# Substitutions in a nanobody designed against Fumarase D

The target was bacterial Fumarase D.

Target sequence: MDYEEMAQMRYQEMCRIVGDVVFAMVAEGHETKRVAIADVIRTELAKGLEKWDEDQLQCMELAVKLLEE

Starting nanobody, numbered sequentially along the chain: QVQLVESGGALVQPGGSLRLSCAASGRTISGFSMRWYRQAPGKEREWVAYILYSGSTTAYEDSVKGRFTISRDDARNTVYLQMNSLKPEDTAVYYCAAHDLLKPSGKLYWGQGTQVTVSS

Predicted starting complex, target first:
């Protein structure tokens, strides 16, 4: 798998994670502004590799960075 | 690209403290999220601590929580692991690792490691 394919797979996983977070927030009636979404993801990051594997952690890091602009 | 060099590992008595340093060169660490791992003899490398690129978020493996603190000093291009209340079970080679958020390749950059030995 070359670099471009790896980057696309990771972008797609990042989008899936953010999408899951947003839909869960909507289902619970929460506000979905960028800061709120980033806060949820940071809460998940604080669970570390006890809950997440390294690839998931990296995707969540990228999502937070994008949401912070 | 980025080179990581750990230091501060030593022989220490149980209950003692050490501060490990991970000095980065080649690039600033401002674009990196950083981790500490450790590997004890005969065991697989295990994650110890994590710090987000901004410093806003940290996480710890359960057995070190409350005893170890990860921090970053982007001005000195260095990440630290403060280890308090050390136990013989903490004996390991400690590795610093970096994830470059500007290059979503999925690869970690690894340091060479520093030995921590906790015994009486």
């Amino acid at each position: 798998m070359d670099y471009e394919e790896m980057a696309q797979m990771r972008y797609q996983e990042m989008c899936r994670i953010v999408g899951d977070v947003v839909f869960a927030m909507v289902a619970e009636g929460h506000e979905t502004k960028r800061v709120a979404i980033a806060d949820v993801i940071r809460t998940e990051l604080a669970k570390g590799l006890e809950k997440w594997d390294e690839d998931q952690l990296q995707c969540m890091e990228l999502a937070v960075k994008l949401l912070e602009e | 690209q980025v080179q990581l060099v750990e230091s501060g590992g030593a022989l220490v008595q149980p209950g003692g403290s050490l501060r490990l340093s991970c000095a980065a060169s080649g690039r600033t660490i401002s674009g990196f999220s950083m981790r500490w791992y450790r590997q004890a003899p005969g065991k697989e490398r295990e994650w110890v601590a994590y710090i987000l690129y901004s410093g806003s978020t940290t996480a710890y493996e359960d057995s070190v929580k409350g005893r170890f603190t990860i921090s970053r000093d982007d001005a000195r291009n260095t990440v630290y692991l403060q280890m308090n209340s050390l136990k013989p079970e903490d004996t390991a080679v400690y590795y610093c690792a970096a994830h470059d958020l500007l290059k979503p390749s999925g690869k970690l950059y690894w340091g060479q490691g520093t030995q921590v030995t906790v015994s009486s």

All structures and outcomes below were computed, and none was confirmed by experiment.

## Step 1. A59L

The CDR2 substitution A59L reduced predicted binding, so the starting design remained the incumbent. A59 had rested against target A46, whereas the leucine variant could not be placed reliably. This spot may have lacked room for a larger side chain.

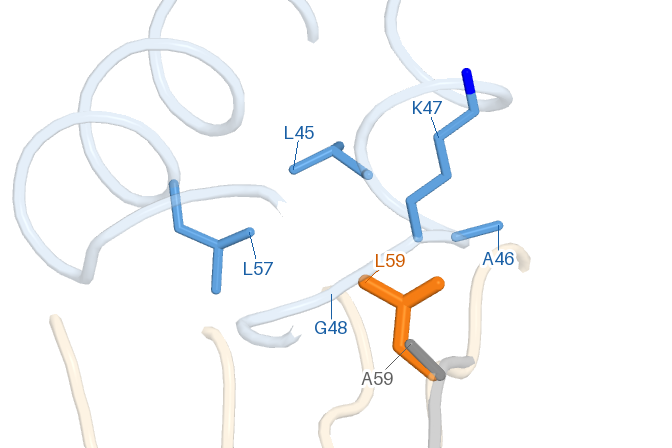
A59L overlaid on the incumbent's pose near target L45 and A46, with the old side chain gray, the new one orange and target residues blue. The close-ups each come from a single predicted structure, whose polar contacts are dashed; only those that persist from model to model count as bonds in the text.

## Step 2. H99R

H99R, in CDR3, was expected to hurt and was dropped. H99 had hydrogen-bonded to target Q58 and E61, while the variant's binding geometry was uncertain. Arginine complements nearby acidic residues in charge, but its length may have suited the site less well.

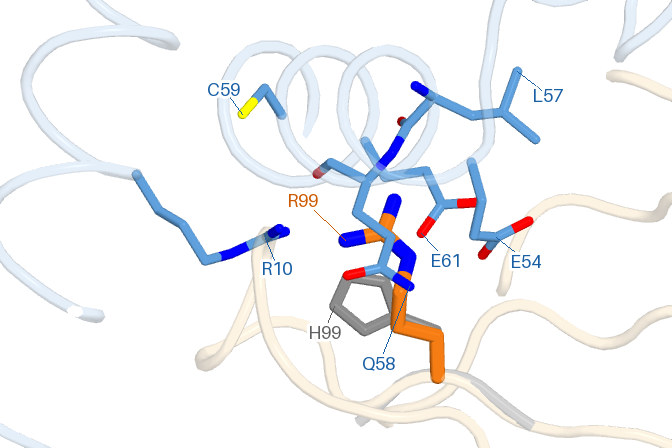
H99R overlaid on the incumbent's pose near target E54, Q58 and E61.

## Step 3. L101I

With L101I in CDR3, predicted binding improved greatly, and the variant became the incumbent. Leucine had contacted target E61, L62 and K65; isoleucine kept E61 and K65. Elsewhere, binder W47 gained contact with target E50, and binder Y50 stopped packing against target E61. These changes did not readily explain the gain, although branching nearer the backbone may have fitted the target helix better.

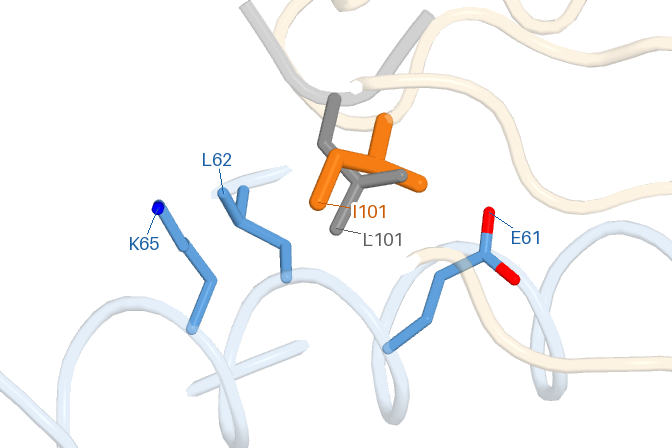
L101I beside target E61, L62 and K65.

## Step 4. L52V and H99V

Combining L52V in CDR2 with H99V gave what was expected to be a much weaker binder, and neither was kept. L52 had lain against target L45 and E61, and H99 had bonded to target Q58 and E61. No dependable arrangement emerged for the variant. The shorter valines may have fallen short of these partners, but their effects could not be separated.

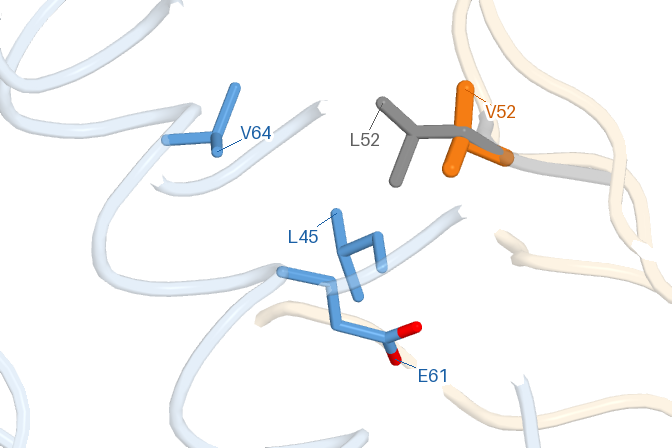
L52V overlaid on the incumbent's pose near target L45, E61 and V64.

## Step 5. H99L

The modelled interface deteriorated sharply with H99L, which was discarded. Leucine's side chain cannot reproduce histidine's hydrogen bonds to target Q58 and E61, and the complex became uncertain. A purely hydrophobic residue probably matched this polar patch poorly.

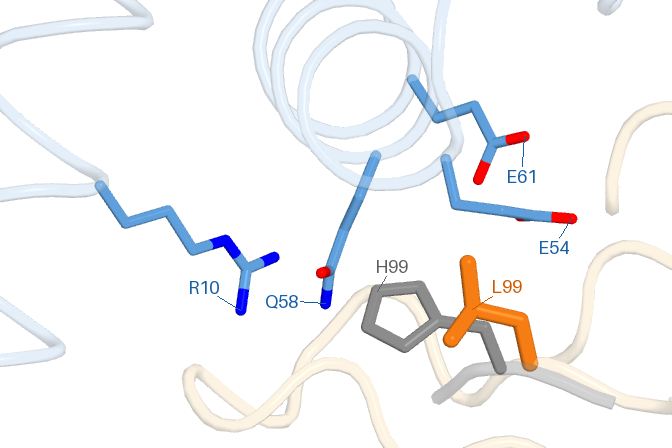
H99L beside target R10, E54, Q58 and E61.

## Step 6. T57Y and P104M

The variant carrying T57Y in CDR2 and P104M in CDR3 was predicted to bind far worse and was set aside. T57 had sat against target L45 and A46. P104 had contacted target Y3 and A7, with a backbone hydrogen bond to target R10. The variant had no trustworthy placement, leaving both added bulk and lost proline rigidity as possible causes.

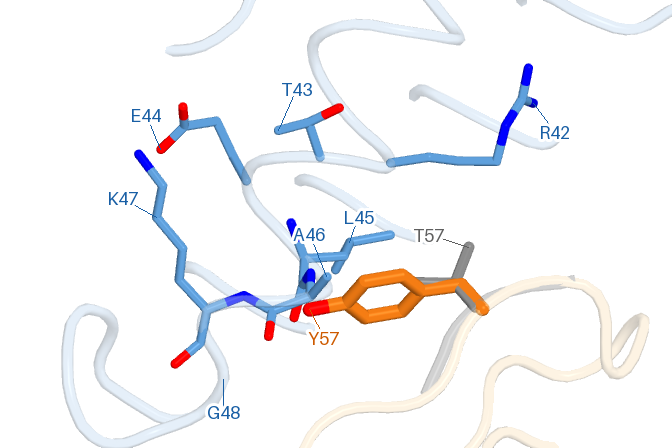
T57Y overlaid on the incumbent's pose near target L45 and A46.

## Step 7. G31N and K103D

Together, G31N in CDR1 and K103D in CDR3 greatly improved predicted binding, and both were carried forward. Neither original residue had engaged the target consistently; now N31 grazed target K65, and D103 grazed target R10. Binder P104 and S105 gained contact with target M6, while binder H99 lost its hydrogen bond to target Q58. Reversing a positive charge near the target's arginine may have helped, but neither substitution was tested alone.

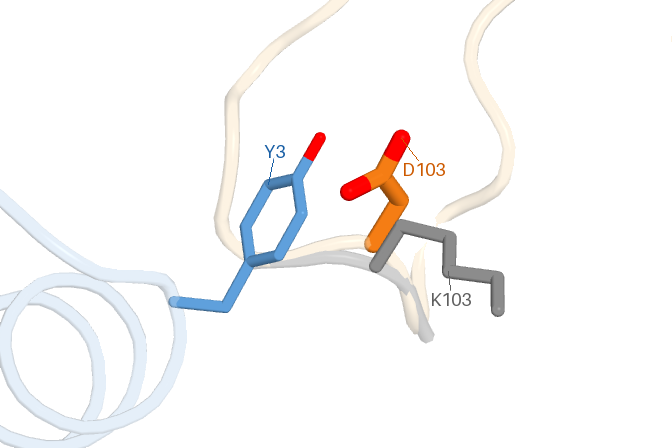
K103D beside target Y3.

## Step 8. T58K and H99R

Predicted binding was reduced by T58K with H99R, and the incumbent stood. In CDR2, residue 58 only brushed target A46, before and after. Whereas H99 had simply lain against target Q58, R99 added salt bridges to target E54 and E61 and a hydrogen bond to the E54 backbone. Binder Y50 regained packing with target E61, and binder D62 lost packing with target E50. The contacts did not explain the decline, and new salt bridges evidently guaranteed no gain.

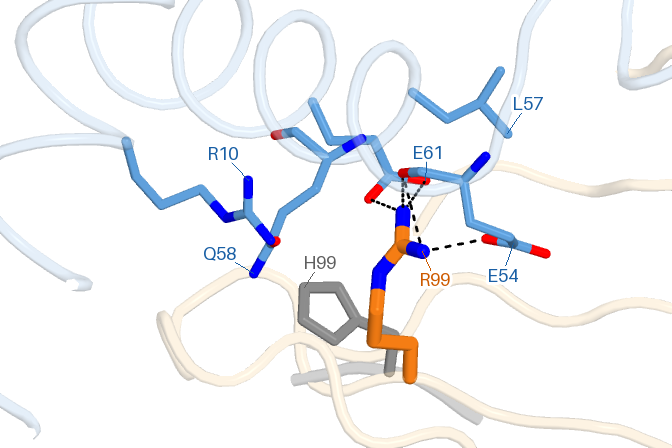
H99R beside target E54, Q58 and E61.

## Step 9. K107P

K107P, in CDR3, was expected to hurt considerably and was not retained. Neither residue made lasting contact with the target. However, binder P104 lost target M6 and A7, among other shifts that included a new hydrogen bond from binder D103 to target Y3. Proline's restricted backbone may have reshaped the loop.

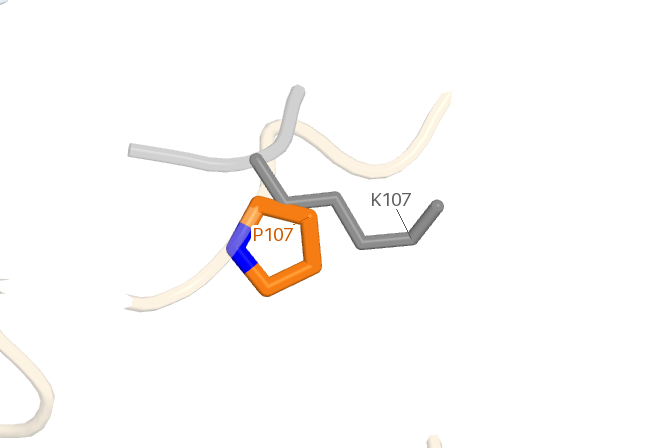
K107P, with no target residue close enough to be drawn.

## Step 10. Y50V

The CDR2 substitution Y50V strongly reduced predicted binding and was rejected. Y50 had packed against target L57 and hydrogen-bonded to target E61. Valine has neither the reach nor the hydroxyl, which may explain why the variant could not be positioned with confidence.

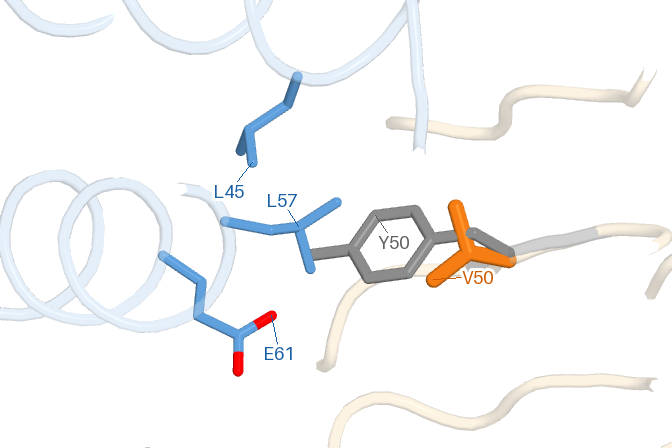
Y50V overlaid on the incumbent's pose near target L45, L57 and E61.

## Step 11. G106L

With G106L in CDR3, the nanobody was expected to be a weaker binder, so glycine stayed. Its backbone hydrogen bond to target Q58 gave way to leucine contacts with target R10, E54, D55 and Q58, while binder P104 regained its backbone bond to target R10. Covering such polar groups with a hydrocarbon side chain was probably a poor exchange.

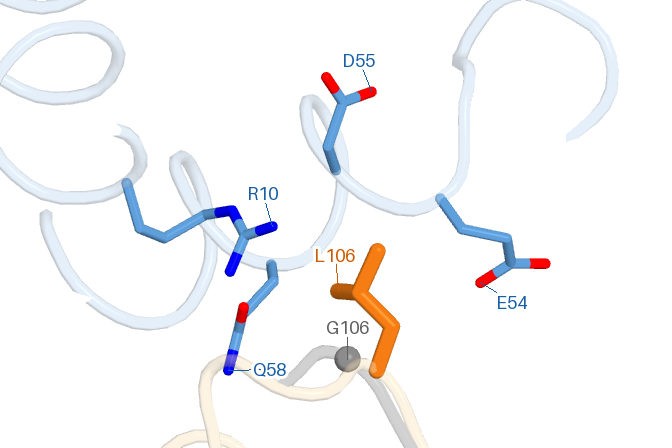
G106L beside target R10, E54, D55 and Q58.

## Step 12. Y50K

The Y50K variant was predicted to bind much worse and was dropped. Tyrosine had engaged target L57 and E61, but lysine yielded no reliable complex. Taken with Y50V, this suggested that neither positive charge nor a small hydrophobic group could replace the hydroxyl-bearing ring.

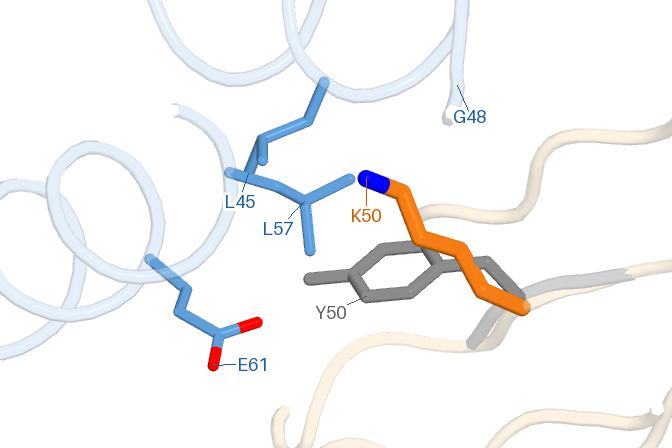
Y50K overlaid on the incumbent's pose near target L57 and E61.

## Step 13. I101G

I101G made the modelled interface deteriorate severely, and the incumbent was kept. Isoleucine's packing against target E61 and K65 dwindled to glancing contact with target E61 and L62. Binder Y53 also lost its hydrogen bond to target E68, and binder E61 and D62 stopped packing against target E50. A side chain here seemed to help seat the wider interface.

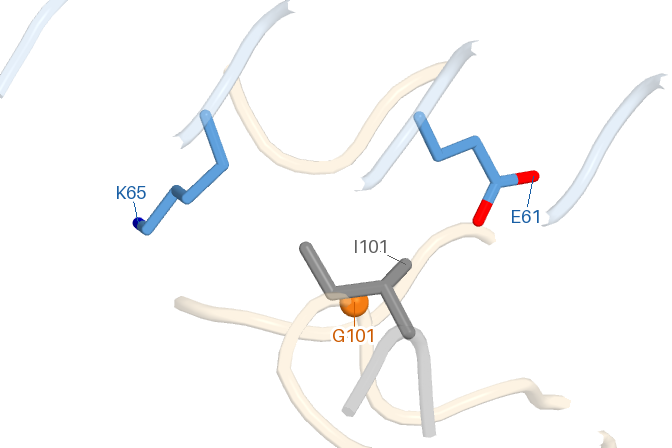
I101G beside target E61 and K65.

## Step 14. Y53W and H99R

Pairing Y53W in CDR2 with H99R greatly reduced predicted binding, and both were discarded. Y53 had lain along target K65 and hydrogen-bonded to target E68, while H99 had contacted target Q58. The variant's placement was unresolved. Losing the tyrosine hydroxyl may have mattered, but H99R alone had already been unfavorable in an earlier background.

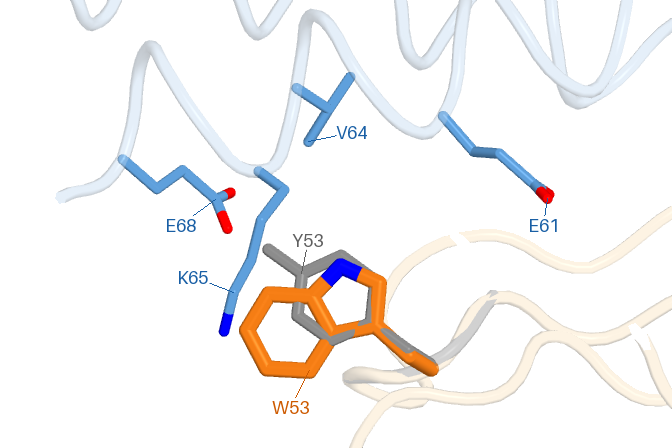
Y53W overlaid on the incumbent's pose near target K65 and E68.

## Step 15. L52Q

L52Q was expected to hurt and was not adopted. Leucine had packed against target L45 and E61, whereas glutamine only skimmed target R42, L45 and V64. Binder Y53 lost its bond to target E68, although binder H99 bonded to target Q58 again and binder L102 reached target K65. The nonpolar surface around target L45 appeared to prefer leucine to a polar amide.

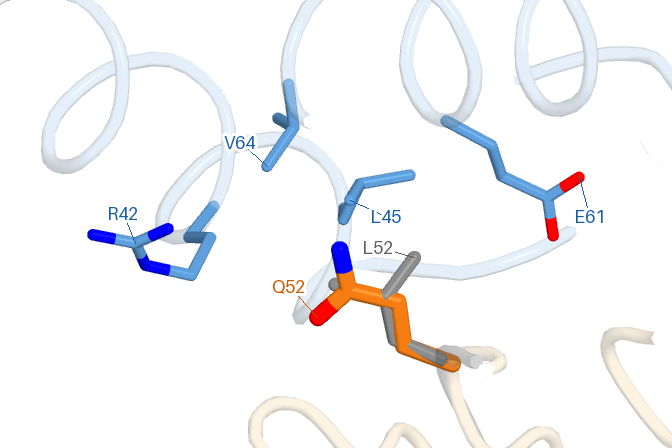
L52Q beside target R42, L45, E61 and V64.

## Step 16. T57Y

On its own, T57Y sharply reduced predicted binding, so threonine was retained. T57 had fitted against target L45 and A46, and the tyrosine variant found no convincing orientation. The ring was probably too large, which could also have contributed to the result of step 6.

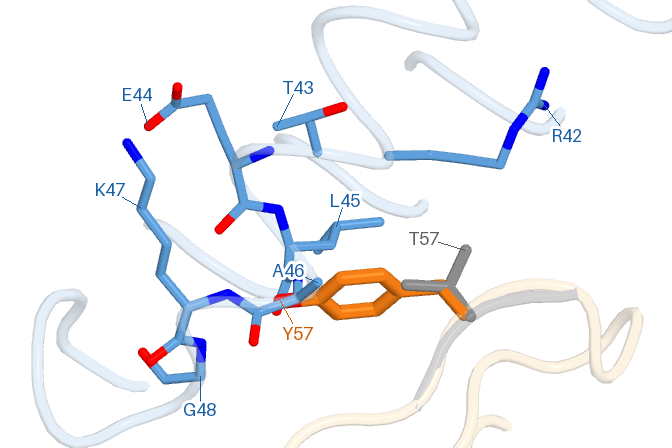
T57Y overlaid on the incumbent's pose along target R42 to G48.

## Step 17. I101V

The modelled interface improved with I101V, which entered the incumbent. Valine kept the contacts with target E61 and K65 and added target L62, while binder Y53 gained a hydrogen bond to the backbone of target K65. Alongside the leucine, isoleucine and glycine results, this suggested that a compact, β-branched side chain sat best against the helix.

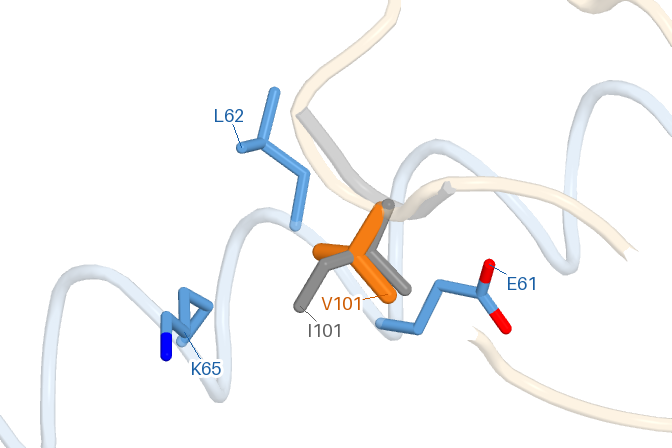
I101V beside target E61, L62 and K65.

## Step 18. R35K and V101L

With R35K in CDR1 and V101L, the design was predicted to bind worse, and neither was kept. R35 had formed salt bridges with target E54 and E61; lysine bridged only to E54 and touched target L49. L101 lacked valine's contact with target L62, and binder Y53 lost its bond to the backbone of target K65. Either substitution could have contributed.

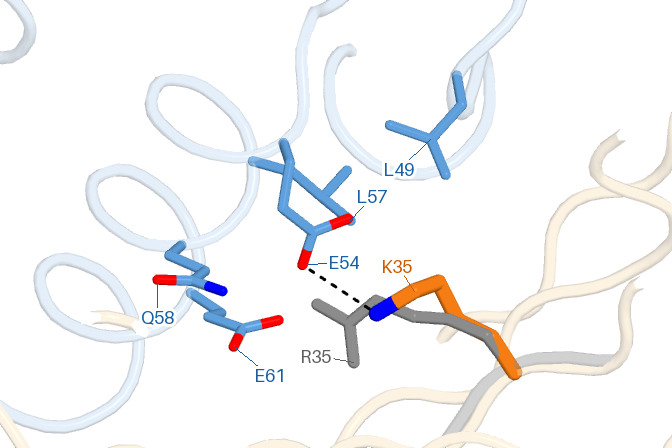
R35K beside target L49, E54 and E61.

## Final design and preferences of the target

The best design carried G31N, L101V and K103D and was expected to be a much stronger binder than the start, with a confidently modelled interface.

Final sequence: QVQLVESGGALVQPGGSLRLSCAASGRTISNFSMRWYRQAPGKEREWVAYILYSGSTTAYEDSVKGRFTISRDDARNTVYLQMNSLKPEDTAVYYCAAHDVLDPSGKLYWGQGTQVTVSS

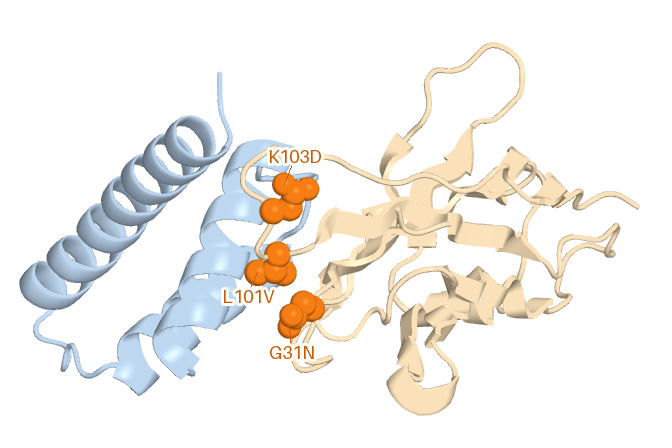
The final complex, with the target pale blue, the binder pale orange and side chains that differ from the start as orange spheres.

The predictions favored a binder that met the target helix from E54 to E68 with well-placed polar groups. Binder R35 bridged target E54 and E61, binder S33 and Y50 hydrogen-bonded to target E61, and binder Y53 engaged target K65 and E68. Beside target Q58, binder H99 and G106 outperformed every variant that replaced them. Binder N31, finally hydrogen-bonded to target K65, and binder D103 were favored as a pair.

For packing, the predictions favored closely sized side chains: valine at binder position 101, leucine at 52, and the small T57 and A59 against the target's L45 and A46 patch. Binder W47 covered the target loop from G48 to E50, and binder P104 rested on target Y3, M6 and A7.

They disfavored added bulk at binder positions 57, 59 and 106, loss of tyrosine at 50, glutamine at 52, glycine at 101 and proline at 107. Overall, predicted binding appeared to depend more on fit than on simply adding contacts.